Side chain replacements in an antibody Fv against STK_13740

The target was the DNA-binding protein STK_13740 from Sulfurisphaera tokodaii: MSDEYDAELDELLRRKALEQQRKALEEQQRKAELEAKKDAILRVILTPEARQRLANVKLVKPELAEAIENQLIALAQSGRIQAPITDEELKEILAQLTNQTRKDYKITIRERGWK

The starting Fv, with heavy (HC) and light (LC) chains each numbered sequentially: VH: EVQLVESGGGLVQPGGSLRLSCAASGFTFSKHYMNWVRQAPGKGLEWVGEIKNKLGGYTTHYAESVKGRFTISRDDSKNSLYLQMNSLKTEDTAVYYCARLPLLGLFKLPGHDNTDPWGQGTTVTVSS VL: DIVMTQTPLSLSVTPGQPASISCKSSQSLQILFGITLLNWVLQKPGQSPQRLIYEVSNRDSGVPDRFSGSGSGTDFTLKISRVEAEDVGVYYCMQDKNGFTFGQGTKLEIK

A model of the two together, with the target as the first chain:
């Protein structure tokens, strides 16, 4: 009686666990395919040294690096940047984006109407 | 010095054909999208069409007023843009300019030129 | 298609006085990085067009600082703080997000 009930419940739980595992594997495969497509495009639009620099930024600021990657891909596909982007050029892009962030803090003591 | 020089304009009868050229210098022509823009006498500026670079598959897009009659092509080895105009109409009378799609100004890179050069244009007159 | 609408189409200004030109687009000109692809182009009498302002508010090299651009979304403005005789010509707003589309032009004259 209890062994039969336990076996039936165990089979149901096992089926549910397998379904969850299958869905997780499918999602992992889909993400890997998307990352591989992105990496292929980045190899065309960035020199190896530039790709390494962006990978290093990703270790420290992963959300910023990923946003920059996605935006560089979109701009390259729209003709708004020239490929391949060298390491020196990527350094300048990153510096300009950092400088633009500083402007948001409004370090503007000498602005008109401010001492 | 970045330059665009248009040529090939002239007088042609309605229904005729004409081929315009644009010679580019002072920048990496092959990496830019290119456009044609025209201006009829006493009228405003009108976009004619674009051609993408090699990475963009050299695909073209046209204003509806010229679609099917005009063909844009490029020769990256000669730094040249072309406009083949067929079945010309009197409404096609204009000064024709080539123009490049500028890169974004946000990235102030030595190799990323966002300037907007214009040539003198070449005049096409379609008249009986 | 993105339609660009300028007002006014004609403007007569006393030298030294300000001028303002409005431009409206039929759709957003915004792309990635918050960049908005709106330009102002001047054509002086007998000359080829020349861009004055790119990405809404950035002056091209050599453009006097009396020219300023502003706007957001679909509404944009070019201002000339003090009009000079050399400023006469036709001003176009222009989008370059999808092809090039020009406004009808605003003819600026000195009165």
């Amino acid at each position: 009686m209890s062994d039969e009930y336990d076996a039936e419940l165990d089979e149901l739980l096992r089926r549910k666990a397998l379904e969850q595992q299958r869905k997780a594997l499918e999602e992992q495969q889909r993400k890997a395919e998307l990352e591989a497509k992105k990496d292929a495009i980045l190899r065309v639009i960035l020199t190896p040294e530039a790709r390494q620099r962006l990978a290093n930024v990703k270790l420290v600021k992963p959300e910023l690096a990923e946003a920059i990657e996605n935006q560089l891909i979109a701009l390259a596909q729209s003709g708004r940047i020239q490929a391949p982007i060298t390491d020196e050029e990527l350094k300048e892009i990153l510096a300009q984006l950092t400088n633009q962030t500083r402007k948001d803090y409004k370090i503007t003591i000498r602005e008109r109407g401010w001492k | 010095e970045v330059q665009l020089v248009e040529s090939g304009g002239g007088l042609v009868q309605p229904g005729g054909s004409l081929r315009l050229s644009c010679a580019a210098s002072g920048f990496t022509f092959s990496k830019h999208y290119m456009n044609w823009v025209r201006q009829a006498p006493g009228k405003g500026l009108e976009w004619v069409g674009e051609i993408k670079n090699k990475l963009g598959g050299y695909t073209t897009h046209y204003a509806e007023s010229v679609k099917g009659r005009f063909t844009i092509s490029r020769d990256d080895s000669k730094n040249s843009l072309y406009l083949q105009m067929n079945s010309l109409k009197t409404e096609d009378t204009a000064v024709y300019y080539c123009a490049r799609l500028p890169l974004l100004g946000l990235f102030k890179l030595p190799g990323h030129d966002n300037t907007d050069p214009w040539g003198q244009g070449t005049t096409v007159t379609v008249s009986s | 298609d993105i339609v660009m609408t300028q007002t006014p189409l004609s403007l007569s200004v006393t030298p030294g006085q300000p001028a303002s030109i409005s431009c409206k687009s039929s759709q957003s000109l915004q792309i990635l990085f918050g960049i908005t692809l709106l330009n102002w182009v001047l054509q002086k009498p007998g000359q080829s067009p020349q861009r004055l302002i790119y990405e809404v508010s950035n002056r091209d090299s050599g453009v006097p600082d009396r020219f300023s651009g502003s706007g957001s979304g679909t509404d944009f403005t070019l201002k000339i703080s003090r009009v000079e005789a050399e400023d006469v010509g036709v001003y176009y707003c222009m989008q370059d997000k999808n092809g090039f589309t020009f406004g009808q032009g605003t003819k600026l004259e000195i009165k």

All structures and binding effects described here were computed, and none was measured in an experiment.

The first trial made LC Phe33Leu + LC Lys97Leu + LC Phe100Met in the starting design. LC Phe33 lay against target Gln71 and Leu75, LC Lys97 grazed target Arg80, and LC Phe100 had no lasting contact. Predicted binding was judged equivalent, so the start remained the working design. The Fv shifted and LC Leu33 met target Ile93 and Leu97, apparently trading one hydrophobic contact for another.

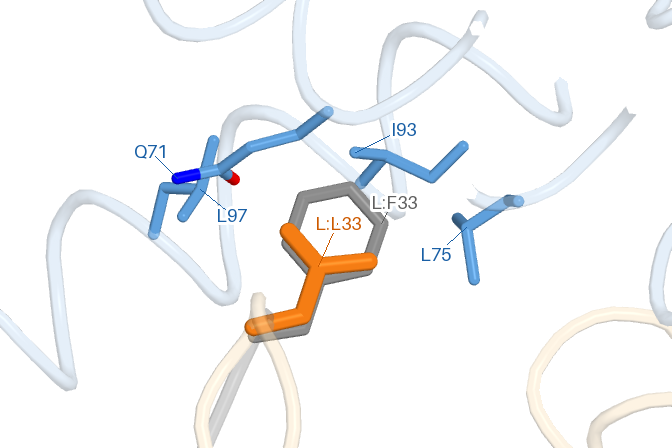
LC Phe33Leu with the old binder overlaid on the new pose, showing the old side chain in gray, the new in orange, and target Gln71, Leu75, Ile93 and Leu97 in blue. Each close-up shows one of several predicted models, with close polar atoms joined by dashes; the text follows the consensus of the predictions, so the two can differ.

LC Lys97Ala shortened the same lysine at the edge of target Arg80. Recognition was predicted to continue unaltered, and the replacement was dropped. The alanine made no stable contact, suggesting that the lysine had contributed little.

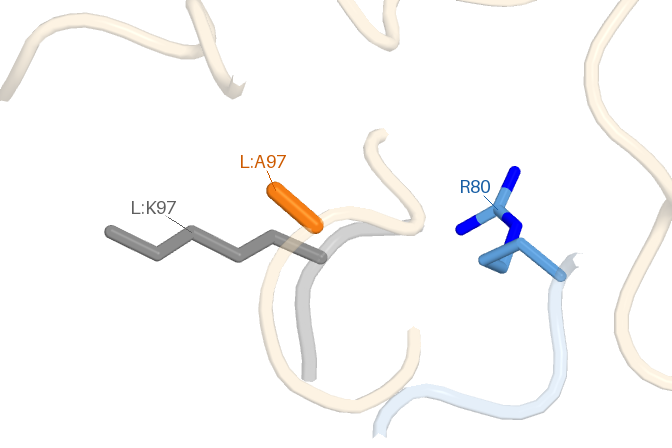
LC Lys97Ala beside target Arg80.

HC Leu103Tyr changed a CDR-H3 residue resting on target Arg80, Ile81 and Gln82. Affinity was expected to increase slightly, and this became the working design. The tyrosine covered the same loop residues, while in the adjusted pose HC His112 and the HC Asp113 backbone gained hydrogen bonds to target Gln82. Any benefit may have come from that resettling.

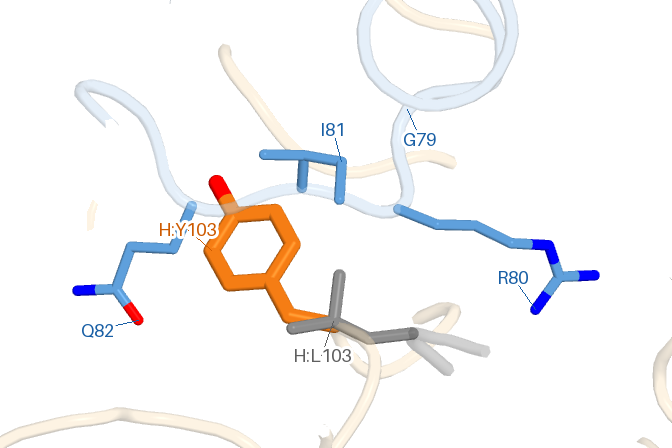
HC Leu103Tyr with target Gly79, Arg80, Ile81 and Gln82.

Next came HC Leu109His + HC Asp113Phe + LC Phe33Val. HC Leu109 skimmed target Glu88 and Glu89, the HC Asp113 backbone bonded to target Gln82, and LC Phe33 sat among target Gln71, Leu72, Leu75, Ile93 and Leu97. Modelled binding appeared unaffected, and the set was not kept. Both new HC residues contacted target Gln82, but the smaller valine lost target Leu75 and Leu97, so gains and losses may have cancelled.

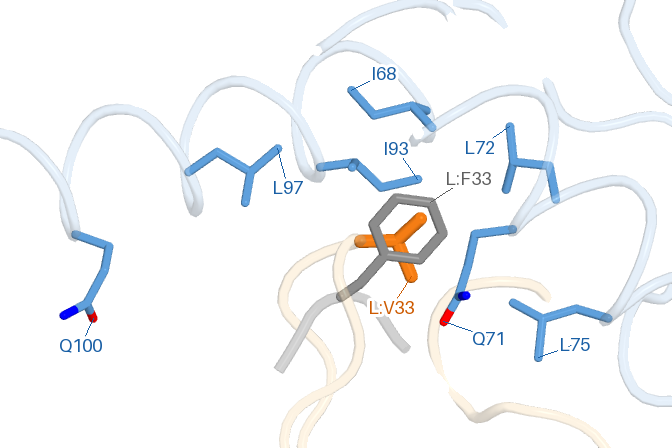
LC Phe33Val among target residues including Gln71, Leu72, Leu75, Ile93 and Leu97.

HC His112Arg replaced a histidine that touched and hydrogen bonded to target Gln82. With it, the computed complex was about as tight, and the histidine stayed. The arginine held target Gln82, bonded to the target backbone at Gln82 and Pro84, and formed a salt bridge with target Glu89. The cost of desolvating and ordering a long side chain perhaps offset these additions.

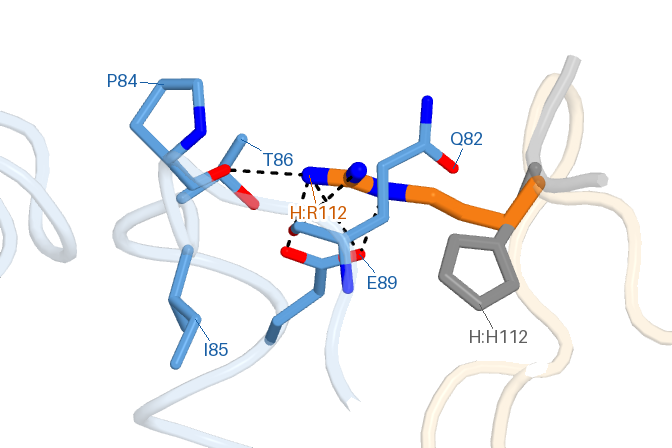
HC His112Arg with target Gln82, Pro84 and Glu89.

HC His112Asp put an acid in place of that same partner of target Gln82. Against the working design, its predicted binding was judged worse, and it was discarded. The aspartate scarcely reached target Gln82. Unlike histidine and arginine, it was probably too short to hold that residue, and its charge may have been unwelcome near target Glu89.

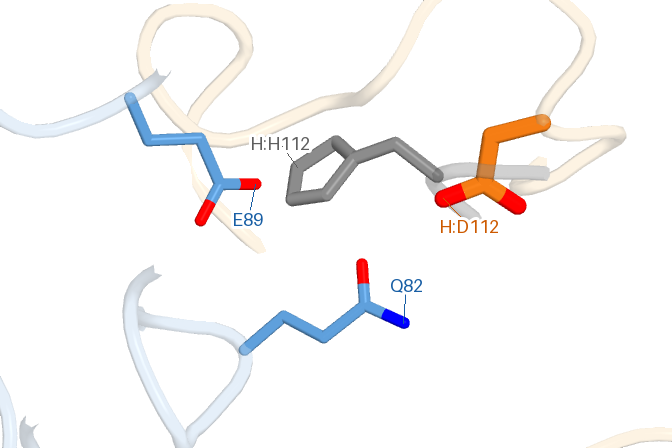
HC His112Asp with target Gln82 and Glu89.

LC Ile31Phe enlarged a CDR-L1 residue that only brushed target Leu75 and Arg80. Recognition was predicted to improve, and the replacement joined the working design. The phenylalanine settled against target Ser78 and Arg80. Its ring likely filled space that isoleucine could not reach, and a flat aromatic face is a good partner for arginine.

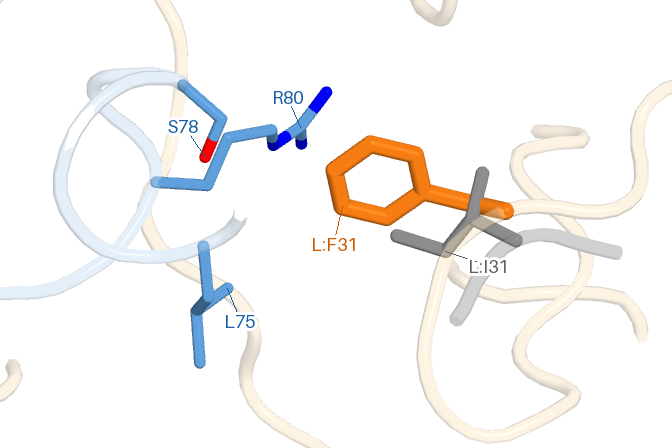
LC Ile31Phe with target Leu75, Ser78 and Arg80.

HC Lys108Ser removed a CDR-H3 charge in marginal contact with target Lys115. Affinity was expected to stay put, and the lysine was retained. The serine just grazed target Glu89, so neither side chain seemed to offer much to the interface.

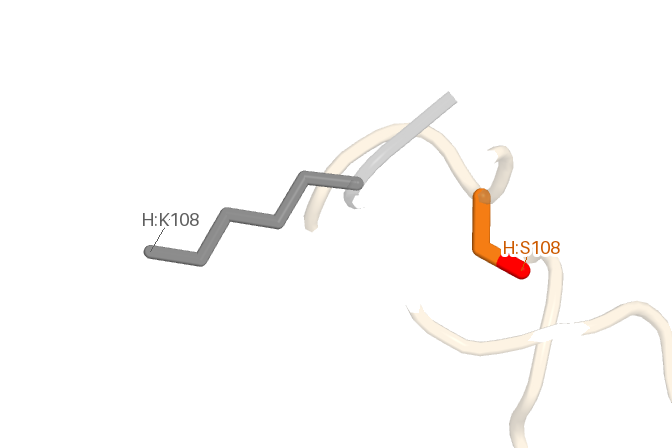
HC Lys108Ser with the old binder overlaid on the new pose and no target residue near enough to draw.

HC Phe107Leu altered the neighboring residue, which leaned on target Ile93. Modelled binding appeared unaffected, and the phenylalanine stayed. The Fv moved, bringing the leucine against target Ile81, Glu89 and Glu92 while CDR-L1 gave up contacts with target Gln71 and Leu72. This looked like an even exchange.

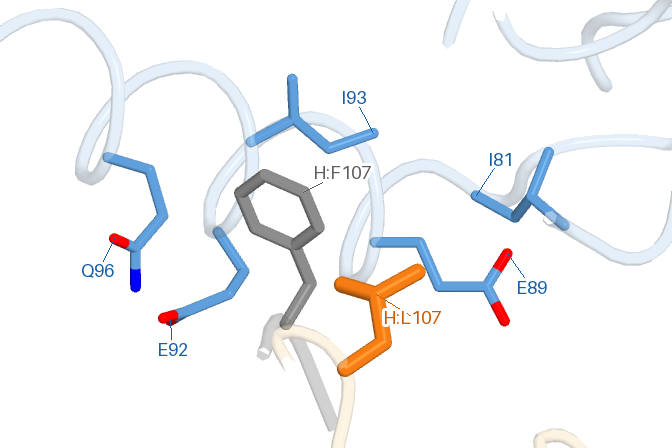
HC Phe107Leu with target Ile81, Glu89, Glu92, Ile93 and Gln96.

HC Tyr33Ile replaced a CDR-H1 tyrosine that covered target Ser78 and Gly79 and hydrogen bonded to the backbone of target Gln77. The computed complex was no different in strength, and the replacement was set aside. Of those contacts, isoleucine kept only target Gly79, which suggested that the hydrogen bond was dispensable.

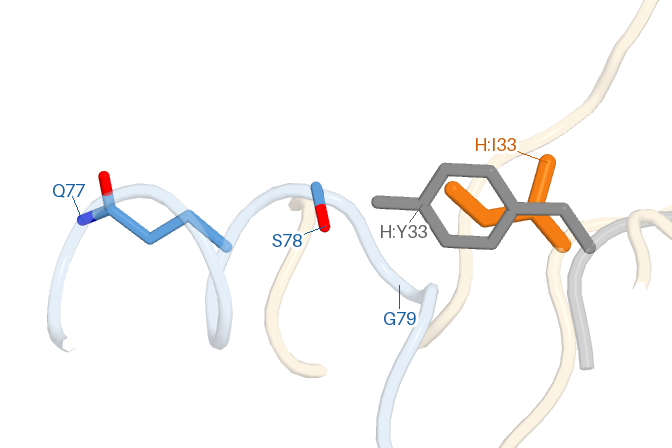
HC Tyr33Ile with target Gln77, Ser78 and Gly79.

LC Arg59Gln neutralized a CDR-L2 residue with no persistent target contact. Its predicted binding was judged equivalent, leaving the working design unchanged. The glutamine came to the fringe of target Lys106 and Arg110. Losing a positive charge may have let this basic stretch approach, though too loosely to matter.

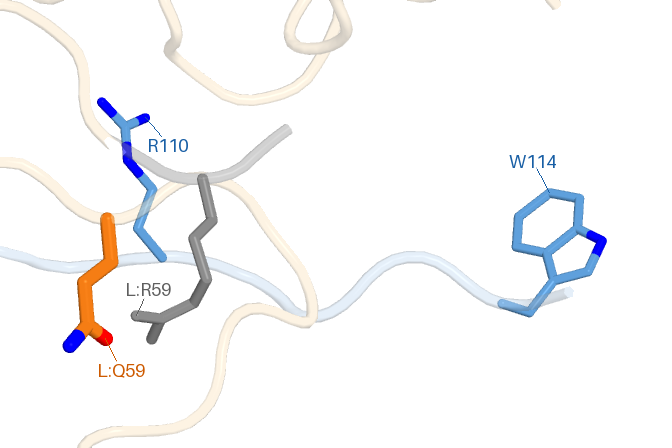
LC Arg59Gln with target Arg110 and Trp114.

The next trial combined LC Leu32Asn + LC Asp60Val + LC Asp96Trp. LC Leu32 lay on target Gln71, Ala74 and Leu75, LC Asp60 had no regular partner, and LC Asp96 held target Arg80 through a salt bridge and a backbone hydrogen bond. Recognition was predicted to deteriorate, and the set was rejected. The asparagine bonded to the backbone of target Gln71 but lost target Ala74 and Leu75. The tryptophan touched target Arg80 and kept the backbone bond, but could not pair with its charge. Either the lost salt bridge or the lost hydrophobic cover could have been responsible.

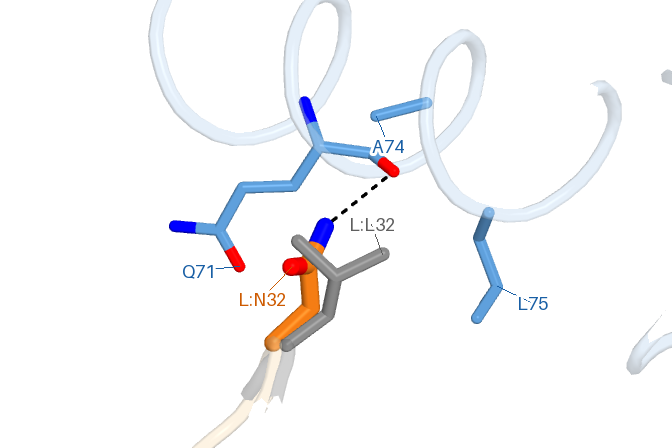
LC Leu32Asn with target Gln71, Ala74 and Leu75.

HC Tyr103Leu restored the original residue where tyrosine now spanned target Gly79 through Gln82. Affinity was expected to hold level, and the tyrosine was kept. The leucine lost target Gly79, while HC Lys31 and HC His32 picked up target Gln82. With LC Phe31 present, tyrosine showed no clear advantage, which cast some doubt on its earlier slight gain.

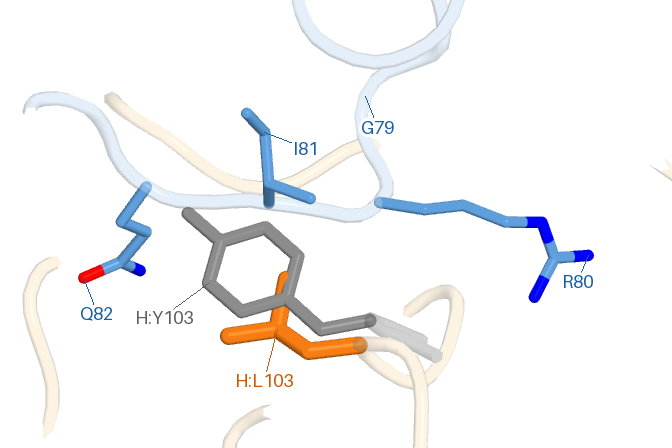
HC Tyr103Leu with target Gly79, Arg80, Ile81 and Gln82.

HC Leu109Arg + LC Phe33Gln + LC Ser61Trp followed. HC Leu109 hardly reached target Glu89, LC Phe33 nestled among target Gln71, Leu72, Leu75, Ile93 and Leu97, and LC Ser61 had no stable contact. Modelled binding appeared slightly diminished, and none was adopted. The arginine formed a salt bridge with target Glu89, and the tryptophan met target Ile109, Arg110 and Glu111, but the glutamine retained only target Leu97. A polar group on that hydrophobic patch plausibly cost more than the additions repaid, although it was not tested alone.

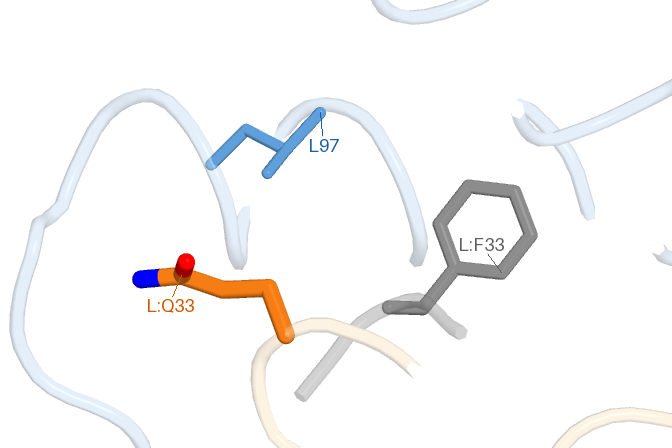
LC Phe33Gln beside target Leu97, with the old binder overlaid on the new pose.

HC Lys108Gly removed the side chain that skirted target Lys115. The computed complex was neither tighter nor weaker, so the lysine again stayed. The glycine had no consistent contact. Together with the serine result, this pointed to a tolerant position.

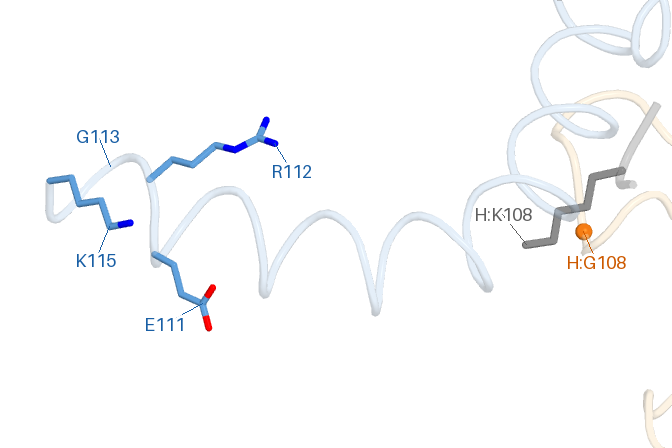
HC Lys108Gly with target Glu111, Arg112, Gly113 and Lys115.

Another trial made HC Pro102Asp + LC Leu32Trp + LC Leu37Trp. The HC Pro102 backbone hydrogen bonded to target Arg80, LC Leu37 rested on that arginine, and LC Leu32 covered target Gln71, Ala74 and Leu75. Predicted binding was judged far worse, and the set was discarded. In the altered pose, HC Asp102 lacked the backbone bond and LC Trp32 kept only target Gln71. LC Trp37 still touched target Arg80, but LC Phe31 no longer did. The bulky rings may have disrupted a close fit around the arginine and the adjoining helix, though no single replacement could be blamed.

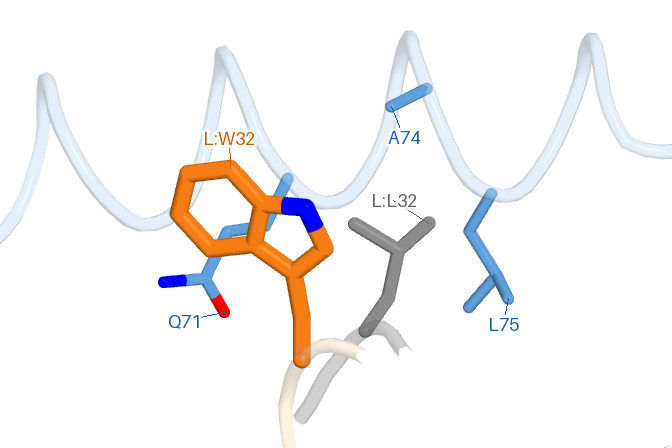
LC Leu32Trp with target Gln71, Ala74 and Leu75.

LC Ser61Phe placed a ring at a CDR-L2 position that had no firm hold on the target. Recognition was predicted to remain as it was, and the serine was retained. The phenylalanine found no lasting partner either, probably because it lay outside the main interface.

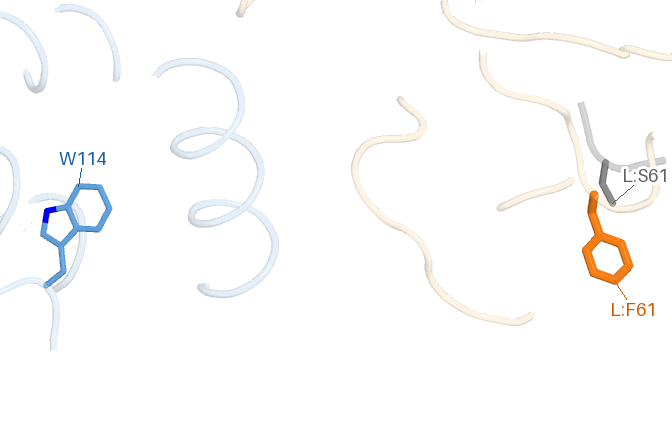
LC Ser61Phe with target Trp114.

In HC Lys31Gln + LC Leu32His + LC Arg59Val, only LC Leu32 had been in regular contact, with target Gln71, Ala74 and Leu75. Affinity was expected to stay put, and the working design did not change. The glutamine touched target Gln82 and bonded to the backbone of target Ala83, the histidine lost target Leu75, and the valine remained unengaged. A small gain may have balanced a small loss.

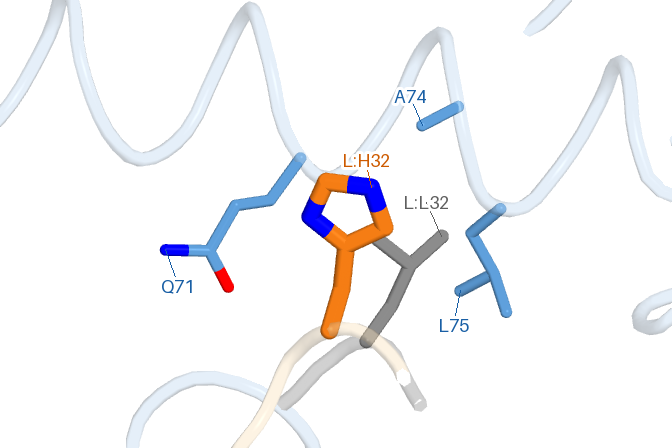
LC Leu32His with target Gln71, Ala74 and Leu75.

HC Tyr33Phe + HC Gly56Ile + HC Leu106Arg altered each HC binding loop. HC Tyr33 bonded to the backbone of target Gln77 and covered target Ser78 and Gly79, HC Gly56 had no stable contact, and HC Leu106 lay on target Gln96. Modelled binding appeared enhanced, and all three were carried forward. The phenylalanine kept target Ser78 and Gly79, the isoleucine reached target Gln77, and the arginine hydrogen bonded to target Gln100. As the Fv moved, HC Leu55 gained target Ala76 and HC Lys31 gained target Gln82 and Ala83, while LC Phe33 lost some contacts. Broader HC coverage was a plausible cause, but the individual contributions were not separated.

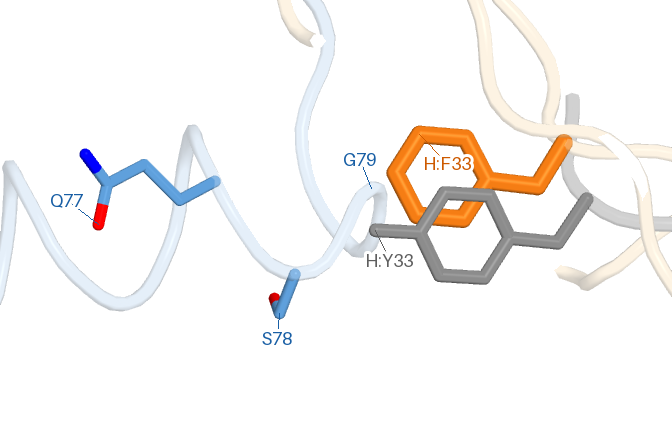
HC Tyr33Phe with target Gln77, Ser78 and Gly79.

The best design overall thus carried HC Tyr33Phe + HC Gly56Ile + HC Leu103Tyr + HC Leu106Arg + LC Ile31Phe. It was predicted to bind far better than the start, with moderate confidence in the modelled interface.

Its sequence was: VH: EVQLVESGGGLVQPGGSLRLSCAASGFTFSKHFMNWVRQAPGKGLEWVGEIKNKLIGYTTHYAESVKGRFTISRDDSKNSLYLQMNSLKTEDTAVYYCARLPYLGRFKLPGHDNTDPWGQGTTVTVSS VL: DIVMTQTPLSLSVTPGQPASISCKSSQSLQFLFGITLLNWVLQKPGQSPQRLIYEVSNRDSGVPDRFSGSGSGTDFTLKISRVEAEDVGVYYCMQDKNGFTFGQGTKLEIK

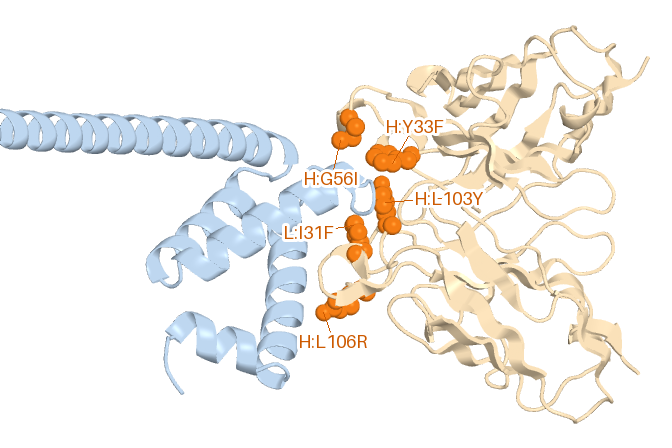
The final complex, with the target in pale blue, the binder in pale orange, and side chains that differ from the start as orange spheres.

The predictions favored a binder that enclosed target Arg80 and its loop. LC Asp96 supplied the opposite charge, the HC Pro102 and HC Leu104 backbones supplied hydrogen bonds, and HC Leu101 and LC Leu37 gave nonpolar cover. An aromatic ring at LC position 31 was the clearest single gain, while tyrosine or leucine served at HC position 103. HC position 112 did best with a side chain able to hydrogen bond to target Gln82, either histidine or arginine.

On the target helices, the predictions leaned toward hydrophobic residues at LC positions 32 and 33, facing target Ala74, Leu75 and Leu97. They also favored HC Phe33, HC Ile56 and HC Arg106 as a group, contacting target Gln77 through Gly79 and Gln100. They disfavored aspartate at HC position 112, as well as combinations that disturbed the partners of target Arg80 or put polar amides on the hydrophobic helix surface. Extra salt bridges to target Glu89 and contacts with the target's C-terminal tail brought no predicted gain in the variants that made them.